The target is a HicA family toxin from a type II toxin-antitoxin system. The site is a largely helical surface with an adjoining strand and loops, and the binder is a nanobody.

Target sequence: MRTRPATPAEVDSWLTVLQQRGHLHHAQSGPDNTWTVQRERHSRPWTLHHPVLAMDWIEELVREIQQENPETRR

Starting nanobody: EVQLVESGGGVVQPGGSLRLSCAASGFTISSYATYWYRQAAGIERELIATIFSSGYLYYVDSVKGRFTISRDNSENTMYLQMNSLRAEDTGLYYCARLYGPNSGDLYWGQGTLVTVSS

Predicted structure:
């Protein structure tokens, strides 16, 4: 259970791990606590504009990866 | 289909109060983080408050102590109680939810207008 807002460092760490494990094609930090992410090589990249939103998105991605018989578990 | 419908906006004097509602359909509101954003004329929408599925609350500094986010799971509805309103709080207020992990887009409601004027 989260007890405080996500920090930019937490977001950076998660995006680094997710990219290294092949769950993201690209992730890059930008100015003013923004991140540009691209799920797959041919996907349109998008920008996450706040650490809270970015961490929410990351948590949704992690849940998808962990679900039994998801695409990403092959 | 996911829908979000805001209501409760209106015209109030500085120092006044309003309560906004965000009725959700197509998903269970307690299963997702849901957000309040606002947009003043000529400015991009800004995040102002979040209620997480766990019930944890987040506010940006400019509204902390004046606004309270809550939800009623039996009504599938989120609320924003706005107290001590100021002229700079004038704008369109939207509720929102992330599409999911395969997009950076949010589902948005239509917005409800809040005008704080003397």
């Amino acid at each position: 259970m989260r007890t405080r807002p996500a920090t930019p460092a937490e977001v950076d760490s998660w995006l680094t791990v997710l990219q290294q494990r092949g769950h993201l094609h690209h992730a890059q930090s930008g100015p003013d606590n923004t991140w540009t992410v691209q799920r797959e090589r041919h996907s349109r990249p998008w920008t996450l504009h706040h650490p809270v939103l970015a961490m929410d998105w990351i948590e949704e991605l992690v849940r998808e990866i962990q679900q039994e018989n998801p695409e990403t578990r092959r | 289909e996911v829908q979000l419908v805001e209501s409760g906006g209106g015209v109030v004097q500085p120092g006044g109060s309003l309560r906004l509602s965000c009725a959700a359909s197509g998903f269970t509101i307690s299963s997702y983080a849901t957000y309040w954003y606002r947009q003043a004329a000529g400015i991009e929408r800004e995040l102002i408050a979040t209620i997480f599925s766990s019930g944890y609350l987040y506010y940006v500094d400019s509204v902390k102590g004046r606004f309270t986010i809550s939800r009623d799971n039996s009504e599938n509805t989120m609320y924003l109680q706005m107290n001590s309103l100021r002229a700079e709080d004038t704008g369109l207020y939207y509720c929102a939810r992330l599409y999911g992990p395969n997009s950076g887009d949010l589902y948005w409601g239509q917005g409800t207008l809040v005008t704080v004027s003397s």

Numbering is sequential along each chain, not by an antibody scheme. All structures and binding outcomes here are computed, not measured. At the start, the nanobody's CDR1 and CDR2 cover target V52, L53 and D56, while CDR3 reaches target W57, E60 and E64. Each round modifies the best design so far, called the reference.

Round 1 makes L98R, P101K and G104A in CDR3, and computed binding goes up. R98 gives up the leucine's contact with target L53 but forms salt bridges to D56 and E60, suiting this acidic helix face. A104 adds a methyl group against target W46 and L48. K101 loses the proline's contacts and instead hydrogen-bonds to target E60 through its backbone. The pose also shifts, so credit cannot be divided. All three substitutions carry forward.

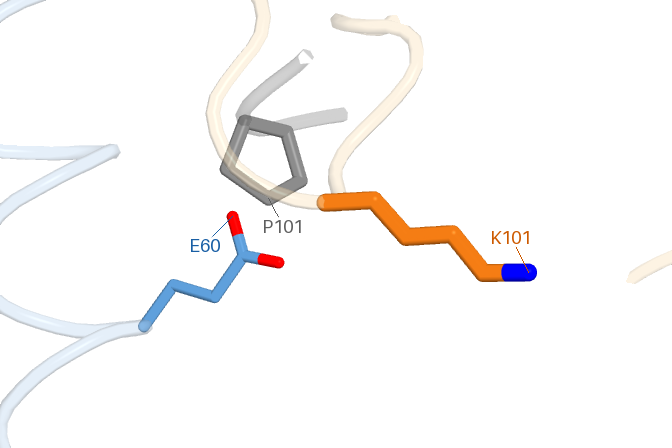
P101K near target E60, with the old binder overlaid on the new pose, the old side chain gray, the new one orange and the target blue. Throughout, dashed lines are the polar contacts of just the one model drawn; the discussion ignores those that don't recur across predictions.

Round 2 tries T50V, F52Q and N102D, and is predicted to bind much worse. In the reference, T50 touches target V52, and the F52 ring lies across target R4, V52, M55, D56 and E59. Losing that ring is a plausible cost, but the variant has no reliable pose to confirm it.

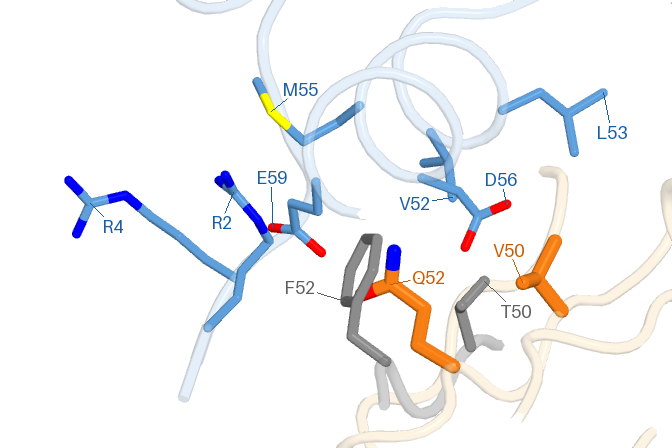
F52Q and T50V around target V52, M55, D56 and E59.

With Y56R in round 3, computed binding goes down. The CDR2 tyrosine rests against target R2 and R4; the arginine instead pairs with target E10 and E59 and hydrogen-bonds to the P5 backbone. Binder S54 loses its bond to E59, and binder Y35 leaves target V52. The new salt bridges apparently do not repay the losses.

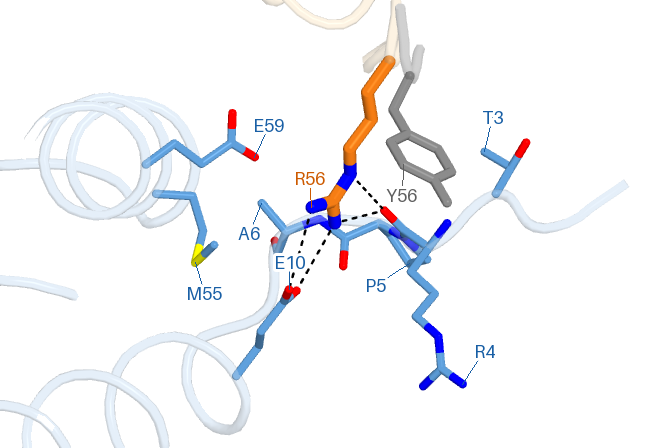
Y56R among target R4, P5, E10 and E59.

Round 4 combines F52P, S103P and L106M, which are expected to reduce affinity sharply. Binder S103 and L106 only graze the target, whereas F52 makes broad contact. Proline removes that ring, and both prolines restrict their loops, though without a dependable pose the cause stays open.

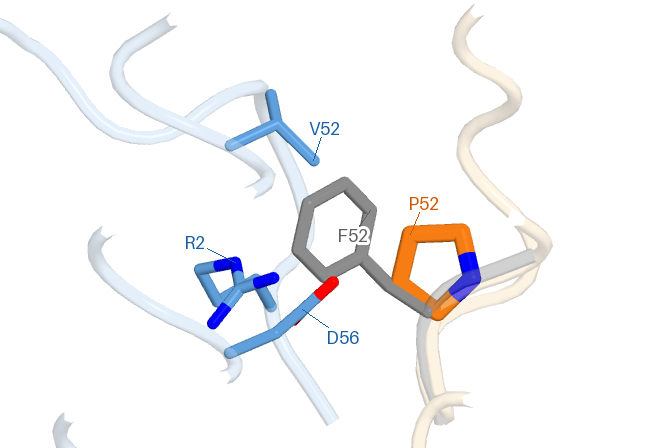
F52P in overlay, near target R2, V52 and D56.

Y35L, S103A and A104S, in round 5, come out far behind in the prediction. Leucine cannot reproduce the hydrogen bond from Y35 in CDR1 to target D56, and serine puts a polar group where A104 meets target W46 and L48. Either could matter, but the variant cannot be placed with confidence.

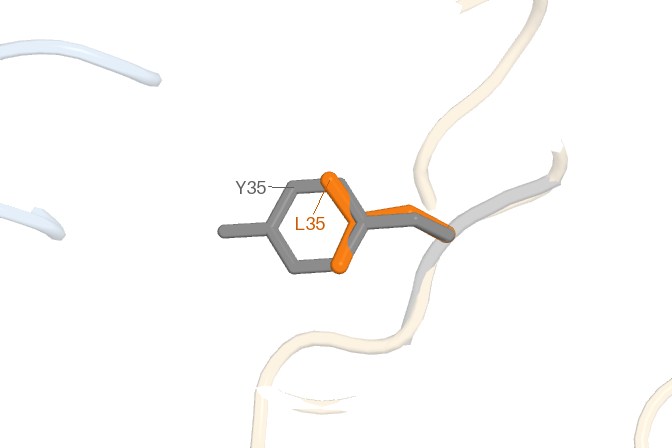
Y35L in overlay, with no target residue near enough to draw.

Round 6 alters CDR2 with S53Q, G55Y and Y56E, and computed binding falls steeply. Beforehand, S53 hydrogen-bonds to target R63, G55 skims the target's N-terminus, and Y56 leans on target R2 and R4. Glutamate might seem suited to those arginines, yet no convincing pose emerges. Lost aromatic packing or added bulk at the glycine may be responsible.

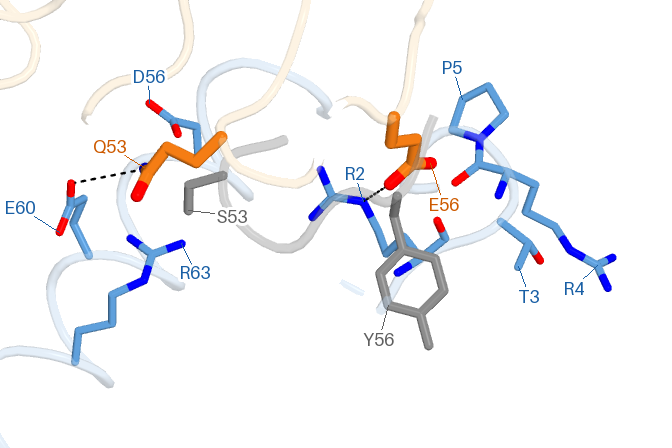
Y56E and S53Q with target R2, R4, E60 and R63.

Round 7, with S31E, T50F and Y59M, is predicted to bind far worse. Binder S31 hardly reaches target R63, Y59 touches target T3, and T50 sits against target V52. A phenyl ring may be too large for the threonine's space, although the new geometry is too uncertain to tell.

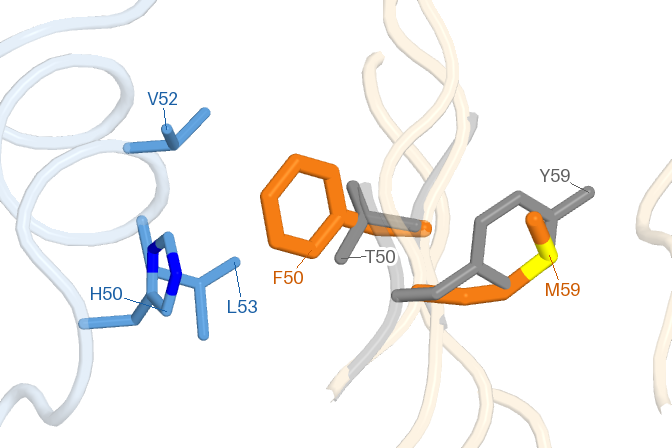
T50F and Y59M in overlay, with target H50, V52 and L53.

In round 8, Y56R, G100L and S103T are expected to reduce affinity greatly. R56 bridges to target E10 but lies near the like charge of R4. L100 finds no lasting contact, while T103 settles against target W46. Binder L57 loses its backbone hydrogen bonds to target R2 and R4, suggesting that a loosened CDR2 outweighs the gains.

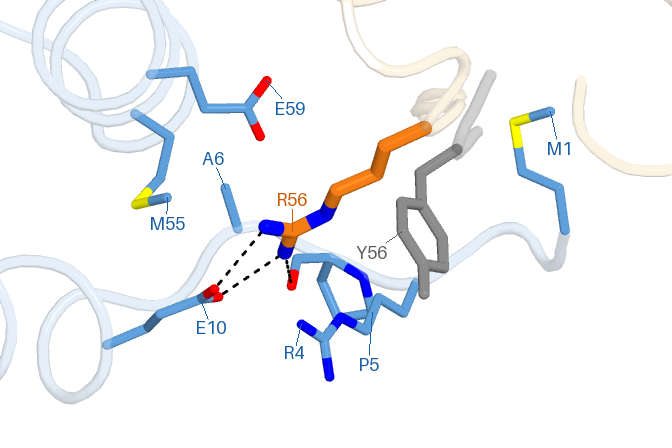
Y56R beside target R4, P5, E10 and E59.

Round 9 brings S53R, Y56R and N102Y, and comes out ahead in the prediction. Where N102 only brushed the surface, Y102 nestles among target R39, W57, E60, L61 and E64. It hydrogen-bonds to E64 and the E60 backbone, and its own backbone bonds to target W46 and W57. R53 bridges to target E60, which binder R98 releases, and R56 to target E59, though both new arginines lie near positive charges. The tyrosine seems the likeliest contributor, but this round does not isolate it. All three enter the reference.

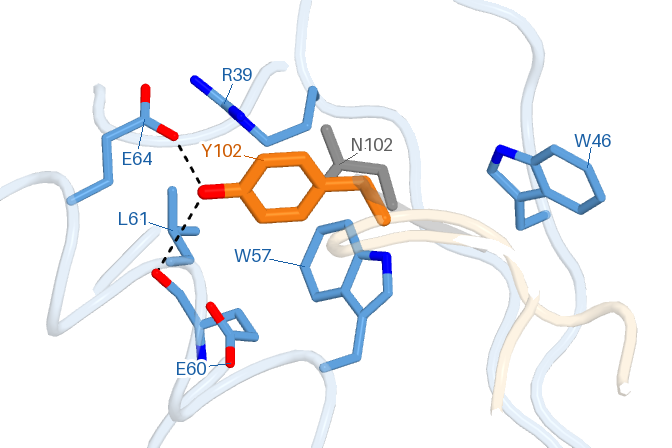
N102Y with target R39, W46, W57, E60, L61 and E64.

R53N, K101Y and A104W follow in round 10, and computed binding drops far below the reference. Two positive side chains beside target E60 disappear, including the R53 salt bridge, and tryptophan replaces a methyl group against target W46 and L48. Lost charge pairing and crowding are both plausible, with no trustworthy pose to separate them.

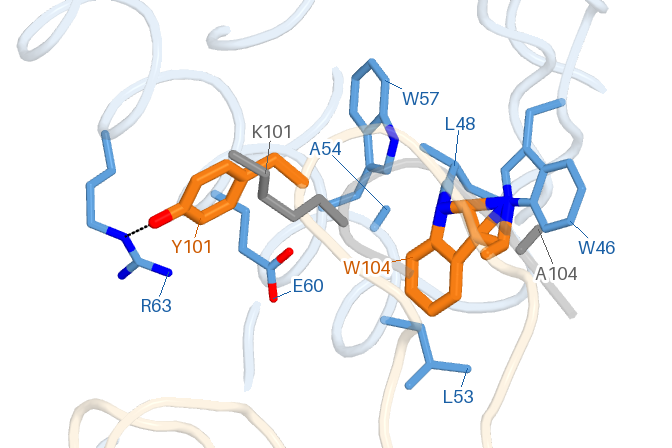
A104W and K101Y near target W46, L48, W57 and E60.

Round 11 tests T50W, F52S and S103I, and is predicted to bind much worse. Binder T50 and F52 both touch target V52, so one neighbour of that valine grows greatly while the other loses its ring. This may spoil the fit, as may extra bulk beside target W46; the complex is not reliably modelled.

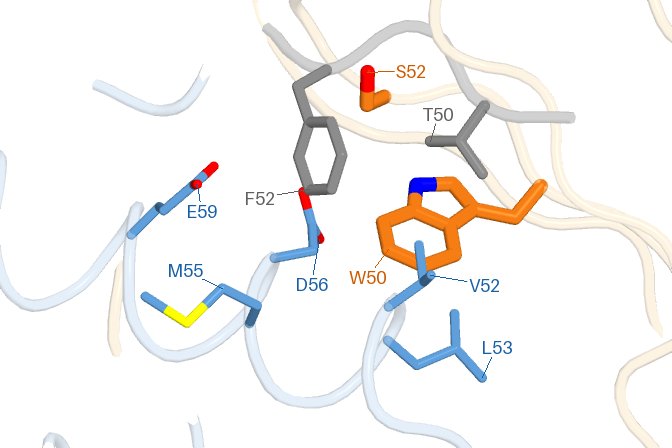
F52S and T50W around target V52, L53, M55 and D56.

Round 12 makes F52W, L57E and Y102R, landing far behind in the prediction. The substitutions enlarge the ring on the target helix, put a charge where leucine touched target M1 and T3, and swap the well-packed tyrosine for a cation near target R39. With no credible pose, none can be singled out.

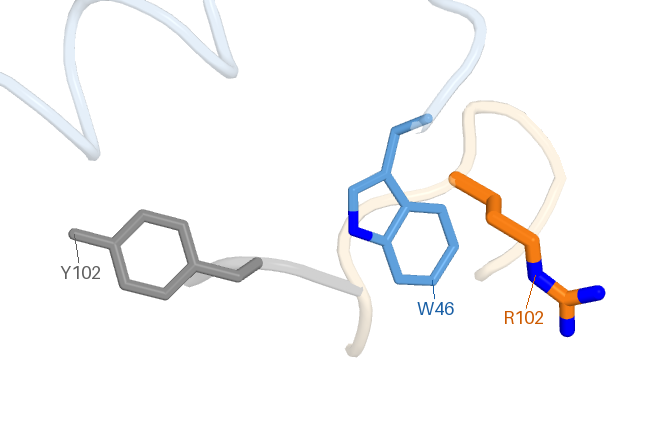
Y102R in overlay, with target W46.

Y102V alone, in round 13, sends computed binding sharply down. Valine is hydrophobic but lacks the tyrosine's reach across target W57 and L61 and its hydroxyl for target E64. No well-defined pose remains, which supports reading Y102 as an anchor.

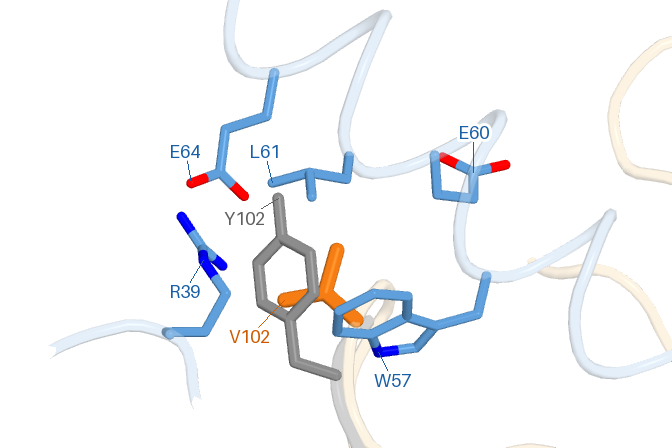
Y102V among target R39, W57, E60, L61 and E64.

Round 14 makes Y99T in CDR3, which is expected to enhance affinity. Neither residue holds a steady contact with the target. Binder L106 takes over from R98 against target L53, and binder L57 leaves target M1. These contacts do not explain the gain, which may come from loop shape. T99 is carried forward.

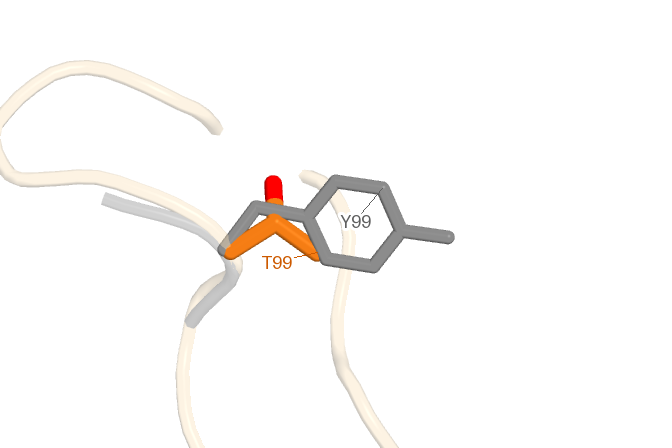
Y99T, with no target residue near enough to draw.

Round 15 restores a starting residue with K101P and is predicted to bind worse. Both side chains touch target E60, and binder Y35 and R98 even gain contacts, so packing does not account for the result. Lysine's charge or its freer backbone may suit this acidic stretch better.

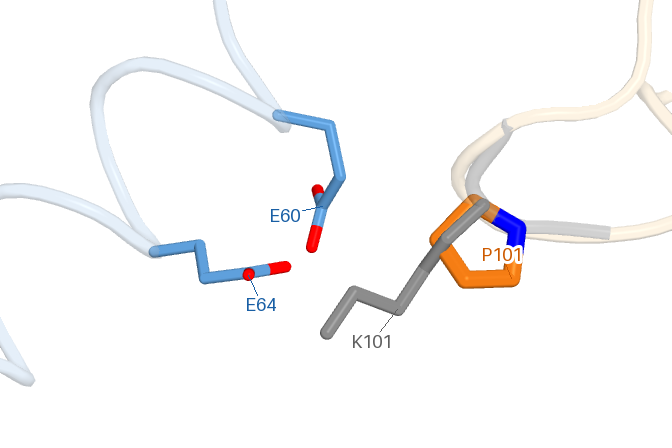
K101P beside target E60 and E64.

R98Y, in round 16, is expected to reduce affinity substantially. The arginine lies against target W57 and forms a salt bridge with D56. Tyrosine cannot supply that charge, a likely reason that the variant finds no dependable pose.

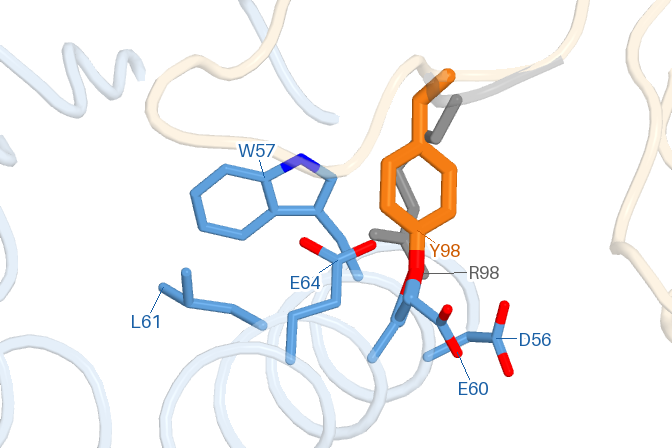
R98Y in overlay, with target D56, W57 and E60.

Round 17 tries S103V, which comes out behind in the prediction. Valine touches target W46 as serine does, but binder Y102 loses its backbone bond to W46, and binder A104 loses contact with target L48. The branched side chain may nudge its neighbours out of place.

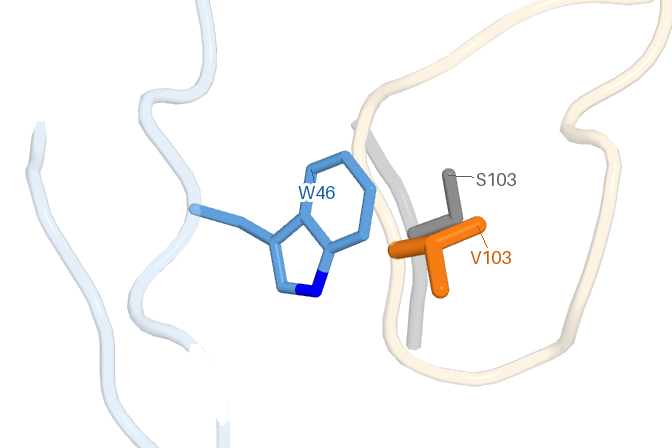
S103V next to target W46.

The best design is that of round 14, predicted to bind far better than the start, with a confidently modelled interface. It carries S53R, Y56R, L98R, Y99T, P101K, N102Y and G104A.

Final nanobody: EVQLVESGGGVVQPGGSLRLSCAASGFTISSYATYWYRQAAGIERELIATIFRSGRLYYVDSVKGRFTISRDNSENTMYLQMNSLRAEDTGLYYCARRTGKYSADLYWGQGTLVTVSS

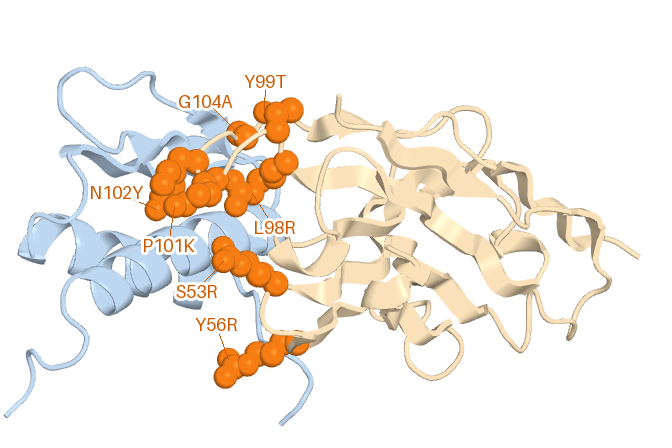
The final complex, with the target pale blue, the binder pale orange and side chains that differ from the start as orange spheres.

The predictions favor a binder that meets this target's acidic helix with positive charge and covers its hydrophobic patches with aromatic rings. Single substitutions give the strongest support to tyrosine at binder position 102, against target W57, L61 and E64, and arginine at 98, paired with target D56. They also favor lysine over proline at 101, serine over valine at 103, and threonine over tyrosine at 99.

Evidence elsewhere comes from grouped substitutions and is less certain. It favors keeping binder Y35 bonded to target D56, a compact T50 and aromatic F52 on target V52, R53 near target E60, and a small A104 against target W46 and L48. The backbone bond from binder L57 to target R4 also appears worth preserving. The predictions disfavor sets that put bulk at binder positions 50 or 104 or replace F52, and new salt bridges alone, as with Y56R, need not improve computed binding.